Researcher: The target is the uncharacterized chloroplastic protein At3g52155 from Arabidopsis thaliana.

Target sequence: AVSDFAASPSTSISRRLILLRHAHSSWDDLSLRDHDRPLSKTGEADAAKVAQILSSLGWLPQLILSSDATRTRETLKSMQAQVDGFMEANVHFIPSFYSIAAMDGQTAEHLQNIISKYSTPDISTIMCMGHNKGWEEAASMLSGASIKLKTCNAALLQAFGNSWEEAFALSGPGGWKLEGLVAPDSSIFV

Starting minibinder: MKITKEELREIFSRQFEDYAARGIDARGEFDFDDSLDELEEVTPETFAAFEAELQAIEEEYEAR

Folding the sequences together gives this model.
Amino acid sequence: AVSDFAASPSTSISRRLILLRHAHSSWDDLSLRDHDRPLSKTGEADAAKVAQILSSLGWLPQLILSSDATRTRETLKSMQAQVDGFMEANVHFIPSFYSIAAMDGQTAEHLQNIISKYSTPDISTIMCMGHNKGWEEAASMLSGASIKLKTCNAALLQAFGNSWEEAFALSGPGGWKLEGLVAPDSSIFV
Amino acid sequence: MKITKEELREIFSRQFEDYAARGIDARGEFDFDDSLDELEEVTPETFAAFEAELQAIEEEYEAR
């Protein structure tokens, strides 16, 4: 124990955060409440493609924190149907991810708070699924890059820490490395 | 998808009704950009009209 503690060469555990905007939703029935709009057929296909890309990159979450809107739930279902690894994650639906105001970085702070509540040190990869403009603003604030998220785009962010709380504290705004931007038709690495 | 001004008004009004039914104060905490961003054929002129309708409905809500 002491030698392990003393030998801890400032190496910290990689923490991978996936910020995914839901897939394209259907506008076929304009009488639906916005919260209840389902995915379009294109959105279902896109979600499956993004799930496959994330799996091939080794970015499979152990914890998924998602808005409770129908379009985010159906994005997850399509991903789980395509890639068994997404079925293994612990999933929590967070109603406040639907109603978050996207002003002045409120989304990034709220994501951090919710992640701290649900994460444990043994979780290395978390996916948060939600909505614009909040998600692209959060990805931009965390990475320090200017990020645009179209439907079904995922920002792949990395930081280091012995816990998720430590990773956020040590990295601060702009300190999360943007490892890539995944889209249904292609993956993009920076 | 191409959408008319009247369809935009209907979408916005339903979102306010949904928030009201849930007891959510929509002032300053509601973000329509997620929904509008999916409507790739909405022009800048339609966005401006939509913002005007948002303001009008919000003012009606606040006057209650």

Modeller: All structures and outcomes here are computed predictions, not measurements.

Researcher: What do Glu7Asn, Tyr19Leu and Ala21Lys do in the binder's first helix?

Modeller: The starting design has no reliable placement on the target, so the old contacts are unknown. The mutant is predicted to bind worse. It is also unplaced, leaving no structural explanation.

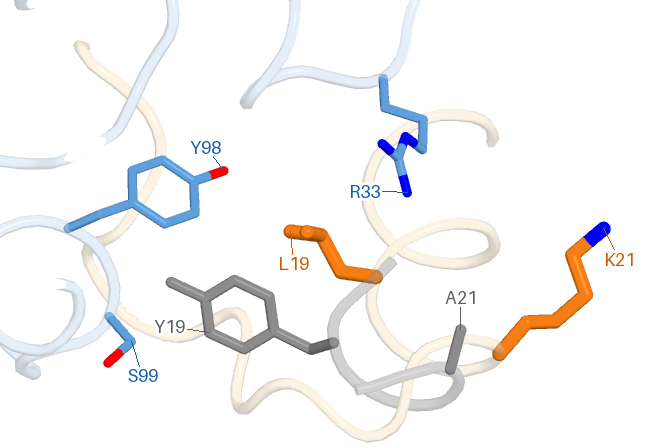
Tyr19Leu and Ala21Lys, old side chains gray and new ones orange, with target Arg33, Tyr98 and Ser99 in blue. Dashes in these pictures mark polar contacts in a single prediction; only those that persist from model to model count as bonds in the text.

Researcher: And Asp18Tyr in the first helix, with Asp34Tyr in the second?

Modeller: The predicted effect of trading these acids for aromatic rings is negative. No dependable binding mode emerges.

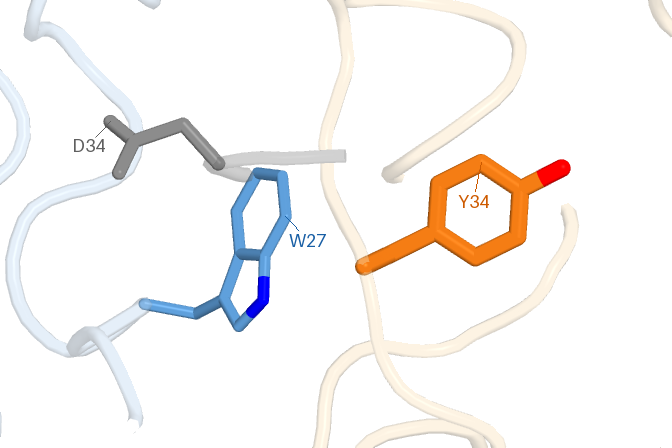
Asp34Tyr with target Trp27, the old binder overlaid on the new pose.

Researcher: What about Glu7Tyr with Glu38Leu, again in the first and second helices?

Modeller: This mutant is predicted to bind more weakly. Its position is too uncertain to say why.

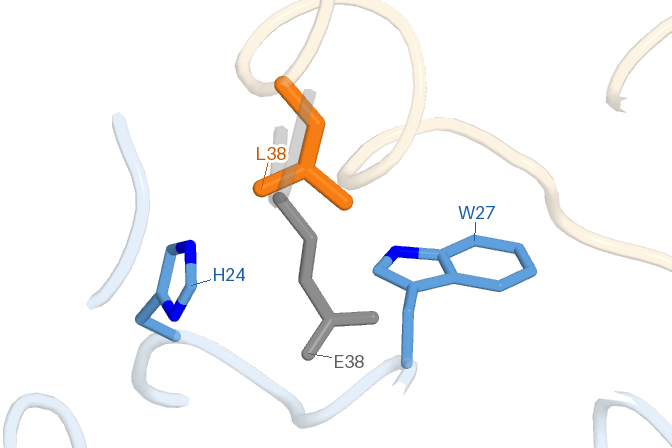
Glu38Leu with target His24 and Trp27, the old binder overlaid on the new pose.

Researcher: Suppose those helices take Asp18Asn, Arg22Lys and Asp37Tyr.

Modeller: That removes two negative charges. Predicted binding is worse, still without trustworthy contacts.

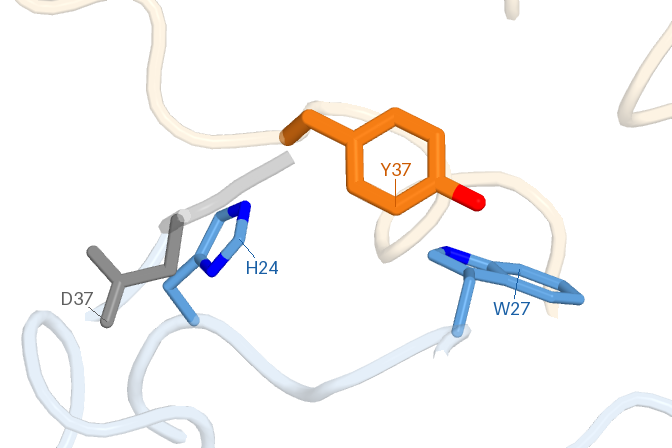
Asp37Tyr with target His24 and Trp27, the old binder overlaid on the new pose.

Researcher: How about Asp34Thr, with Leu39Trp in the loop after the second helix?

Modeller: The predicted effect is negative, and the placement stays unresolved. The starting design remains the parent sequence.

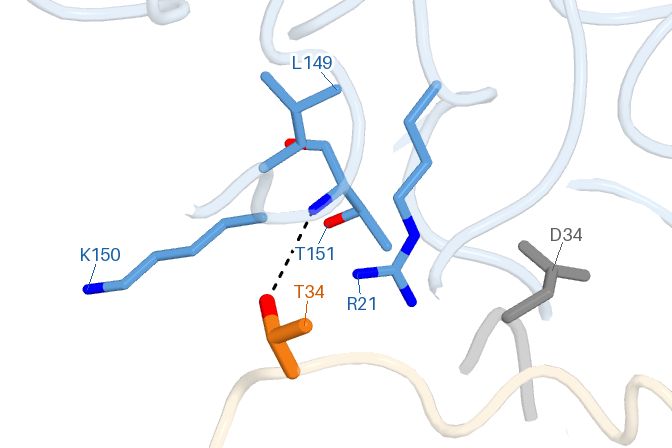
Asp34Thr with target Arg21, Leu149 and Thr151, the old binder overlaid on the new pose.

Researcher: What of Asp18Glu, the loop swap Asp31Gly, and Ser35Thr in the second helix?

Modeller: This mutant is predicted to bind better and becomes the parent sequence. It has a credible pose, where binder Glu18 forms a salt bridge with target Arg33, hydrogen bonds to the backbone of target Asp34 and His35, and rests against that histidine. Binder Thr35 lies against target Trp27. Binder Gly31 has no consistent partner, though glycine may let the loop turn more easily. No swap can be credited alone.

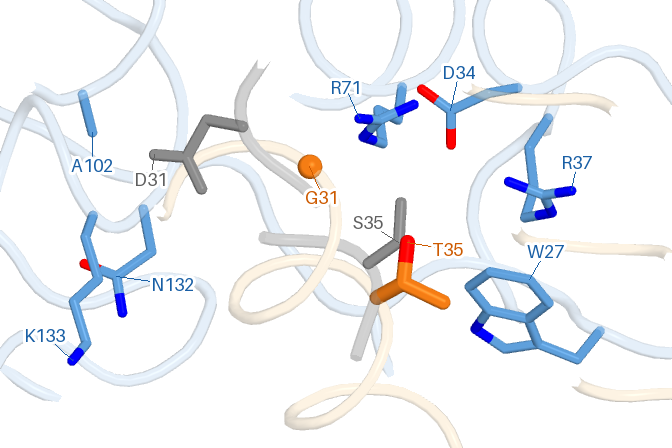
Ser35Thr and Asp31Gly with target Trp27, Asp34, Arg37 and Arg71.

Researcher: What happens with Phe30Gly and Asp34Thr?

Modeller: Binder Phe30, in the loop, touches target Ala101 and Ala102. The binder's Asp34 pairs with target Arg21 and Arg71, nestles against target His22 and His131, and hydrogen bonds to the target's Asn132 backbone. The mutant is predicted to bind more weakly and loses its defined pose. Threonine probably cannot replace a carboxylate between arginines, but losing the phenyl ring may also matter.

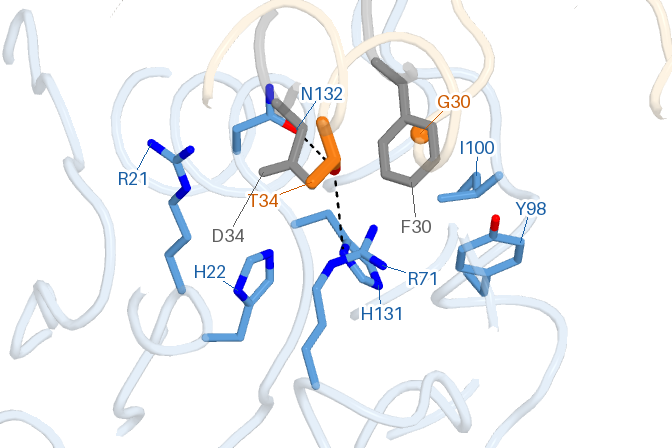
Asp34Thr and Phe30Gly with target Arg21, His22, Arg71 and His131.

Researcher: And Glu29Gly alone?

Modeller: That loop glutamate has no lasting contact with the target. The predicted effect is positive, so the swap carries forward. Glycine finds no partner either, but binder Glu38 gains a salt bridge to target Arg37. A more flexible loop may help the second helix settle.

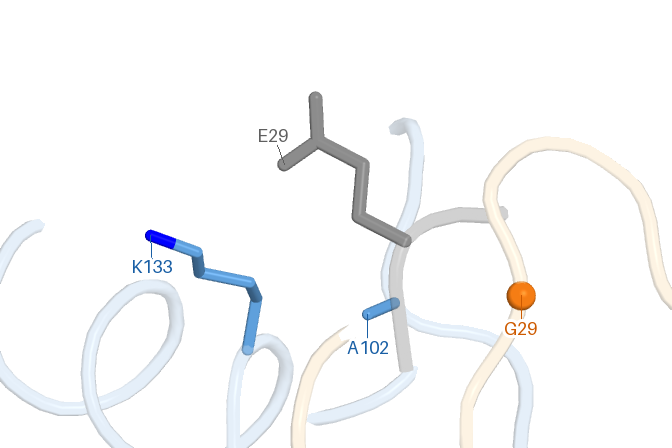
Glu29Gly with target Ala102 and Lys133.

Researcher: What do Glu10Gln and Gln15Met do in the first helix?

Modeller: Binder Glu10 has no stable contact, while binder Gln15 leans on target Asp34. The mutant is predicted to bind far more tightly and becomes the parent sequence. Neither new residue holds the target steadily, but the pose shifts. Binder Arg27 now meets target Ala102, while binder Phe30 and the Gly31 backbone engage target Asp34. Binder Glu7 and Arg14 leave target Leu30, and binder Ile11 leaves target Trp27. The gain seems indirect, perhaps through reseating the binder.

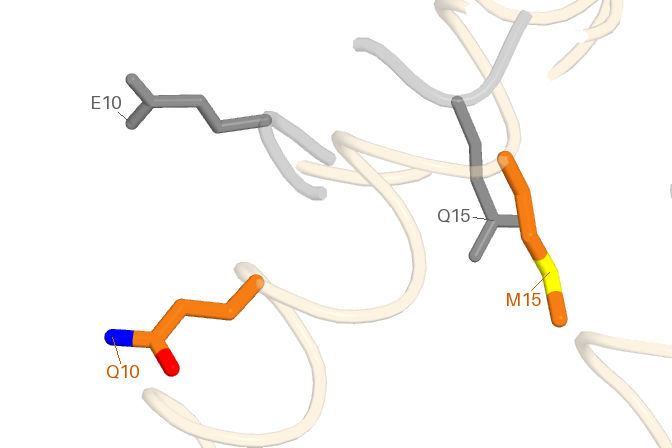
Gln15Met and Glu10Gln, the old binder overlaid on the new pose, with no target residue near enough to draw.

Researcher: What about Asp37Trp and Glu38Tyr in the second helix?

Modeller: Binder Asp37 forms salt bridges with target Arg21 and Lys133. Binder Glu38 pairs with target Arg37, hydrogen bonds to target Ser25, and touches target His24 and Thr151. The predicted effect is strongly negative, with no reliable pose left. Bulky neutral rings probably suit this basic, polar patch poorly.

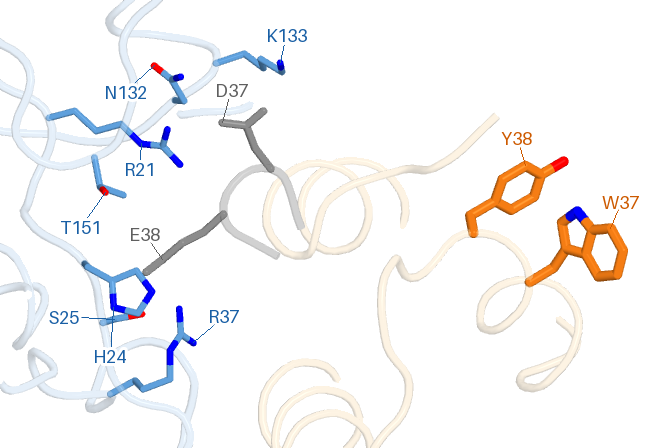
Glu38Tyr and Asp37Trp overlaid on the parent's pose, with target Arg21, Ser25, Arg37 and Lys133.

Researcher: And Thr35Ile and Asp37Val, with Glu60Leu in the third helix?

Modeller: Binder Thr35 touches target Trp27 and hydrogen bonds to target Asp34, Arg37 and Arg71. Binder Asp37 has the salt bridges just described, and binder Glu60 pairs with target Arg33. This mutant is predicted to bind far worse, and its placement becomes uncertain. Hydrocarbon side chains cannot make those polar bonds, a likely cause, though each swap's share is unknown.

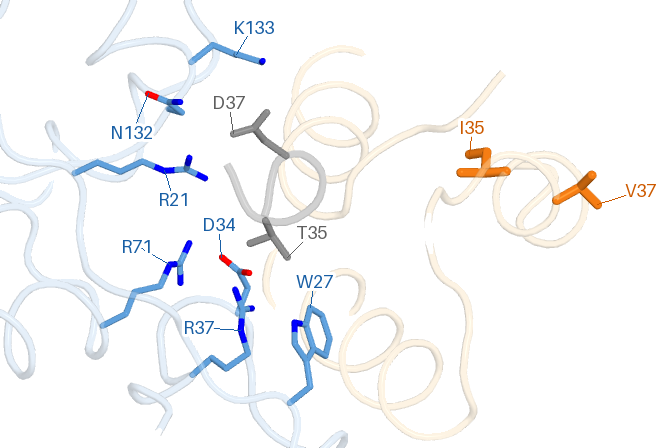
Thr35Ile and Asp37Val overlaid on the parent's pose, with target Arg21, Trp27, Asp34 and Arg37.

Researcher: How does Thr35Ser fare with Thr46Ile in the third helix?

Modeller: Both binder threonines lie against target Trp27. Predicted binding is tighter, and both swaps enter the parent sequence. Binder Ser35 still touches that tryptophan and bonds to target Asp34 and Arg37. Binder Ile46 contacts target Leu30, which binder Glu45 releases. Matching isoleucine with leucine plausibly helps, but the swaps are not separated.

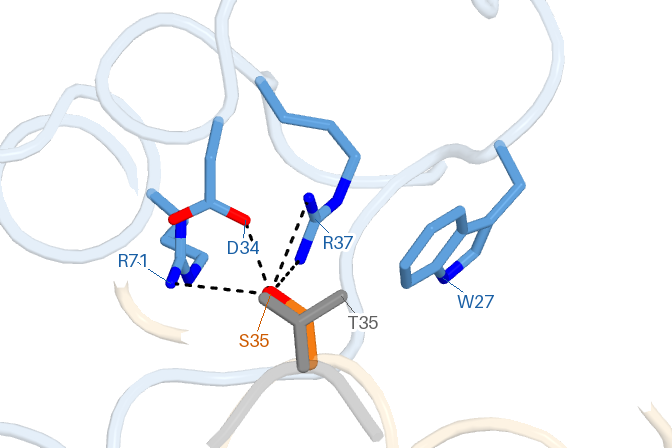
Thr35Ser with target Trp27, Asp34, Arg37 and Arg71.

Researcher: What follows from Asp37Asn, Glu38Pro and Glu53Arg?

Modeller: These binder acids pair with target Arg21, Arg37 and Arg33, respectively. Binder Glu53, in the third helix, also touches target Asp34 and bonds to its backbone. The mutant is predicted to bind much more weakly, without a credible pose. Lost salt bridges, proline straining the helix and repulsion between arginines could all contribute.

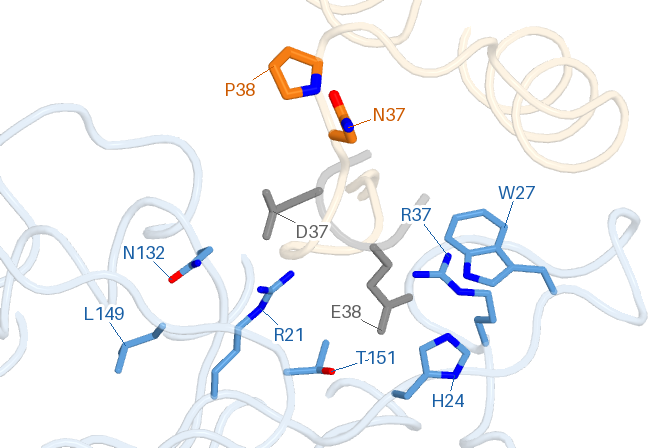
Glu38Pro and Asp37Asn overlaid on the parent's pose, with target Arg21, His24, Arg37 and Thr151.

Researcher: And Asp34Tyr with Ser35Leu?

Modeller: Binder Asp34 sits among target Arg21, Arg71, His22 and His131, while binder Ser35 bonds to target Asp34 and Arg37. The predicted effect is sharply negative, and the binder can no longer be placed. Larger side chains probably crowd this site and disrupt its polar network.

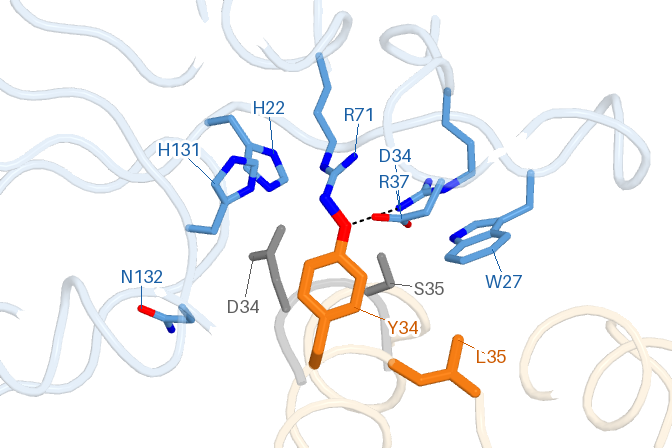
Asp34Tyr and Ser35Leu with target His22, Trp27, Arg71 and His131.

Researcher: What about Ile46Leu and Glu53Asp?

Modeller: Binder Ile46 touches target Leu30, and binder Glu53 lies along target Arg33 and Asp34. The mutant is predicted to bind far worse. Binder Leu46 meets target Trp27 instead. Binder Asp53 keeps the salt bridge and backbone bond but no longer packs against target Asp34. Binder Ser35 and Glu38 also lose their bonds to target Arg37, suggesting that side-chain shape and reach affect the neighbouring helix.

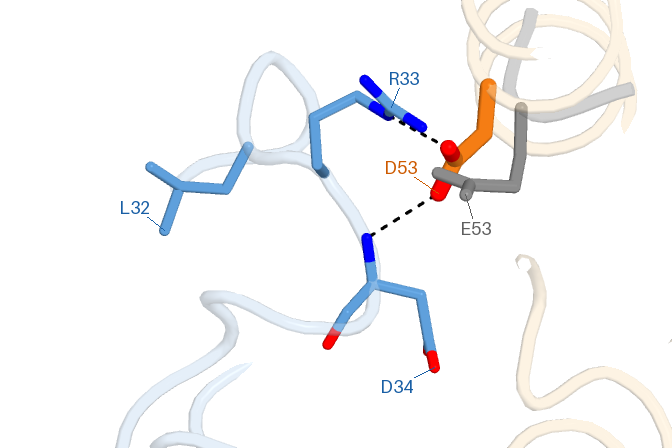
Glu53Asp with target Leu32, Arg33 and Asp34.

Researcher: And Ser13Thr in the first helix, with Asp33Asn and Ser35Thr in the second?

Modeller: Binder Ser13 has no regular partner, binder Asp33 grazes target Asn132 and Lys133, and binder Ser35 engages target Trp27, Asp34 and Arg37. Predicted binding is much weaker. Binder Thr13 stays unengaged, binder Asn33 only brushes target Asn132, and binder Thr35 lacks the bond to target Arg37. The pose moves, separating binder Phe30 from target Asp34 and breaking binder Gly31's bonds to target Asp34 and Tyr98. Earlier parents accommodate Thr35, so its extra methyl is not a sufficient explanation.

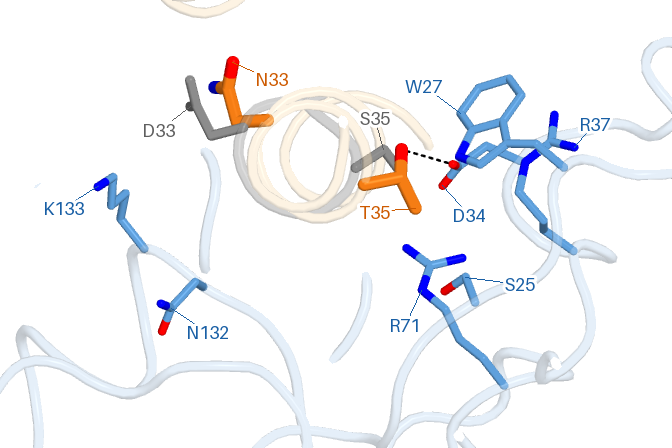
Ser35Thr and Asp33Asn with target Trp27, Asp34, Arg37 and Asn132.

Researcher: Which design comes out best overall?

Modeller: The one carrying Glu10Gln, Gln15Met, Asp18Glu, Glu29Gly, Asp31Gly and Thr46Ile, with position 35 back to serine. It is predicted to bind far better than the start, with a confidently modelled interface.

Final sequence: MKITKEELRQIFSRMFEEYAARGIDARGGFGFDDSLDELEEVTPEIFAAFEAELQAIEEEYEAR

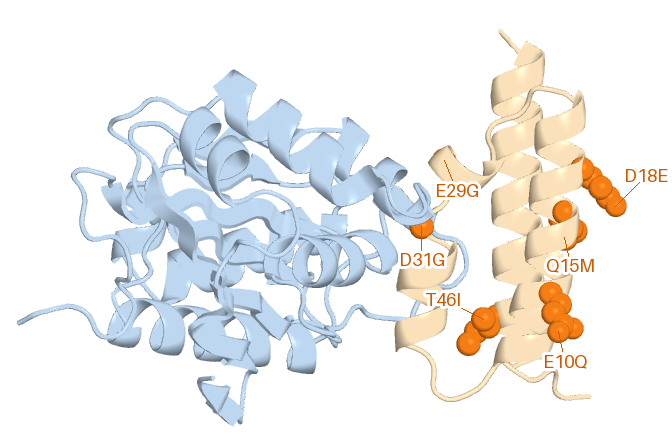
The whole final complex, target pale blue and binder pale orange, with side chains that differ from the start as orange spheres.

Researcher: So what does this target want from a binder?

Modeller: The predictions favor acids facing its arginines. On the binder's second helix, that means Asp34 for target Arg21 and Arg71, Asp37 for target Arg21, and Glu38 for target Arg37 and nearby Ser25. A small hydroxyl side chain suits binder position 35. On the third helix, binder Glu53 and Glu60 reach target Arg33.

Nonpolar contacts complete the interface: binder Leu39 and Phe50 against target Trp27, and binder Ile46 against target Leu30. The favored binder loop has glycines at 29 and 31 flanking Phe30, and binder Gln10 and Met15 are favored as a pair despite lacking steady contacts.

Although the evidence comes mostly from combined swaps, the predictions argue against neutralizing or reversing the interface acids, adding bulk at binder positions 34, 35, 37 and 38, or assuming that conservative swaps at 46 and 53 are harmless.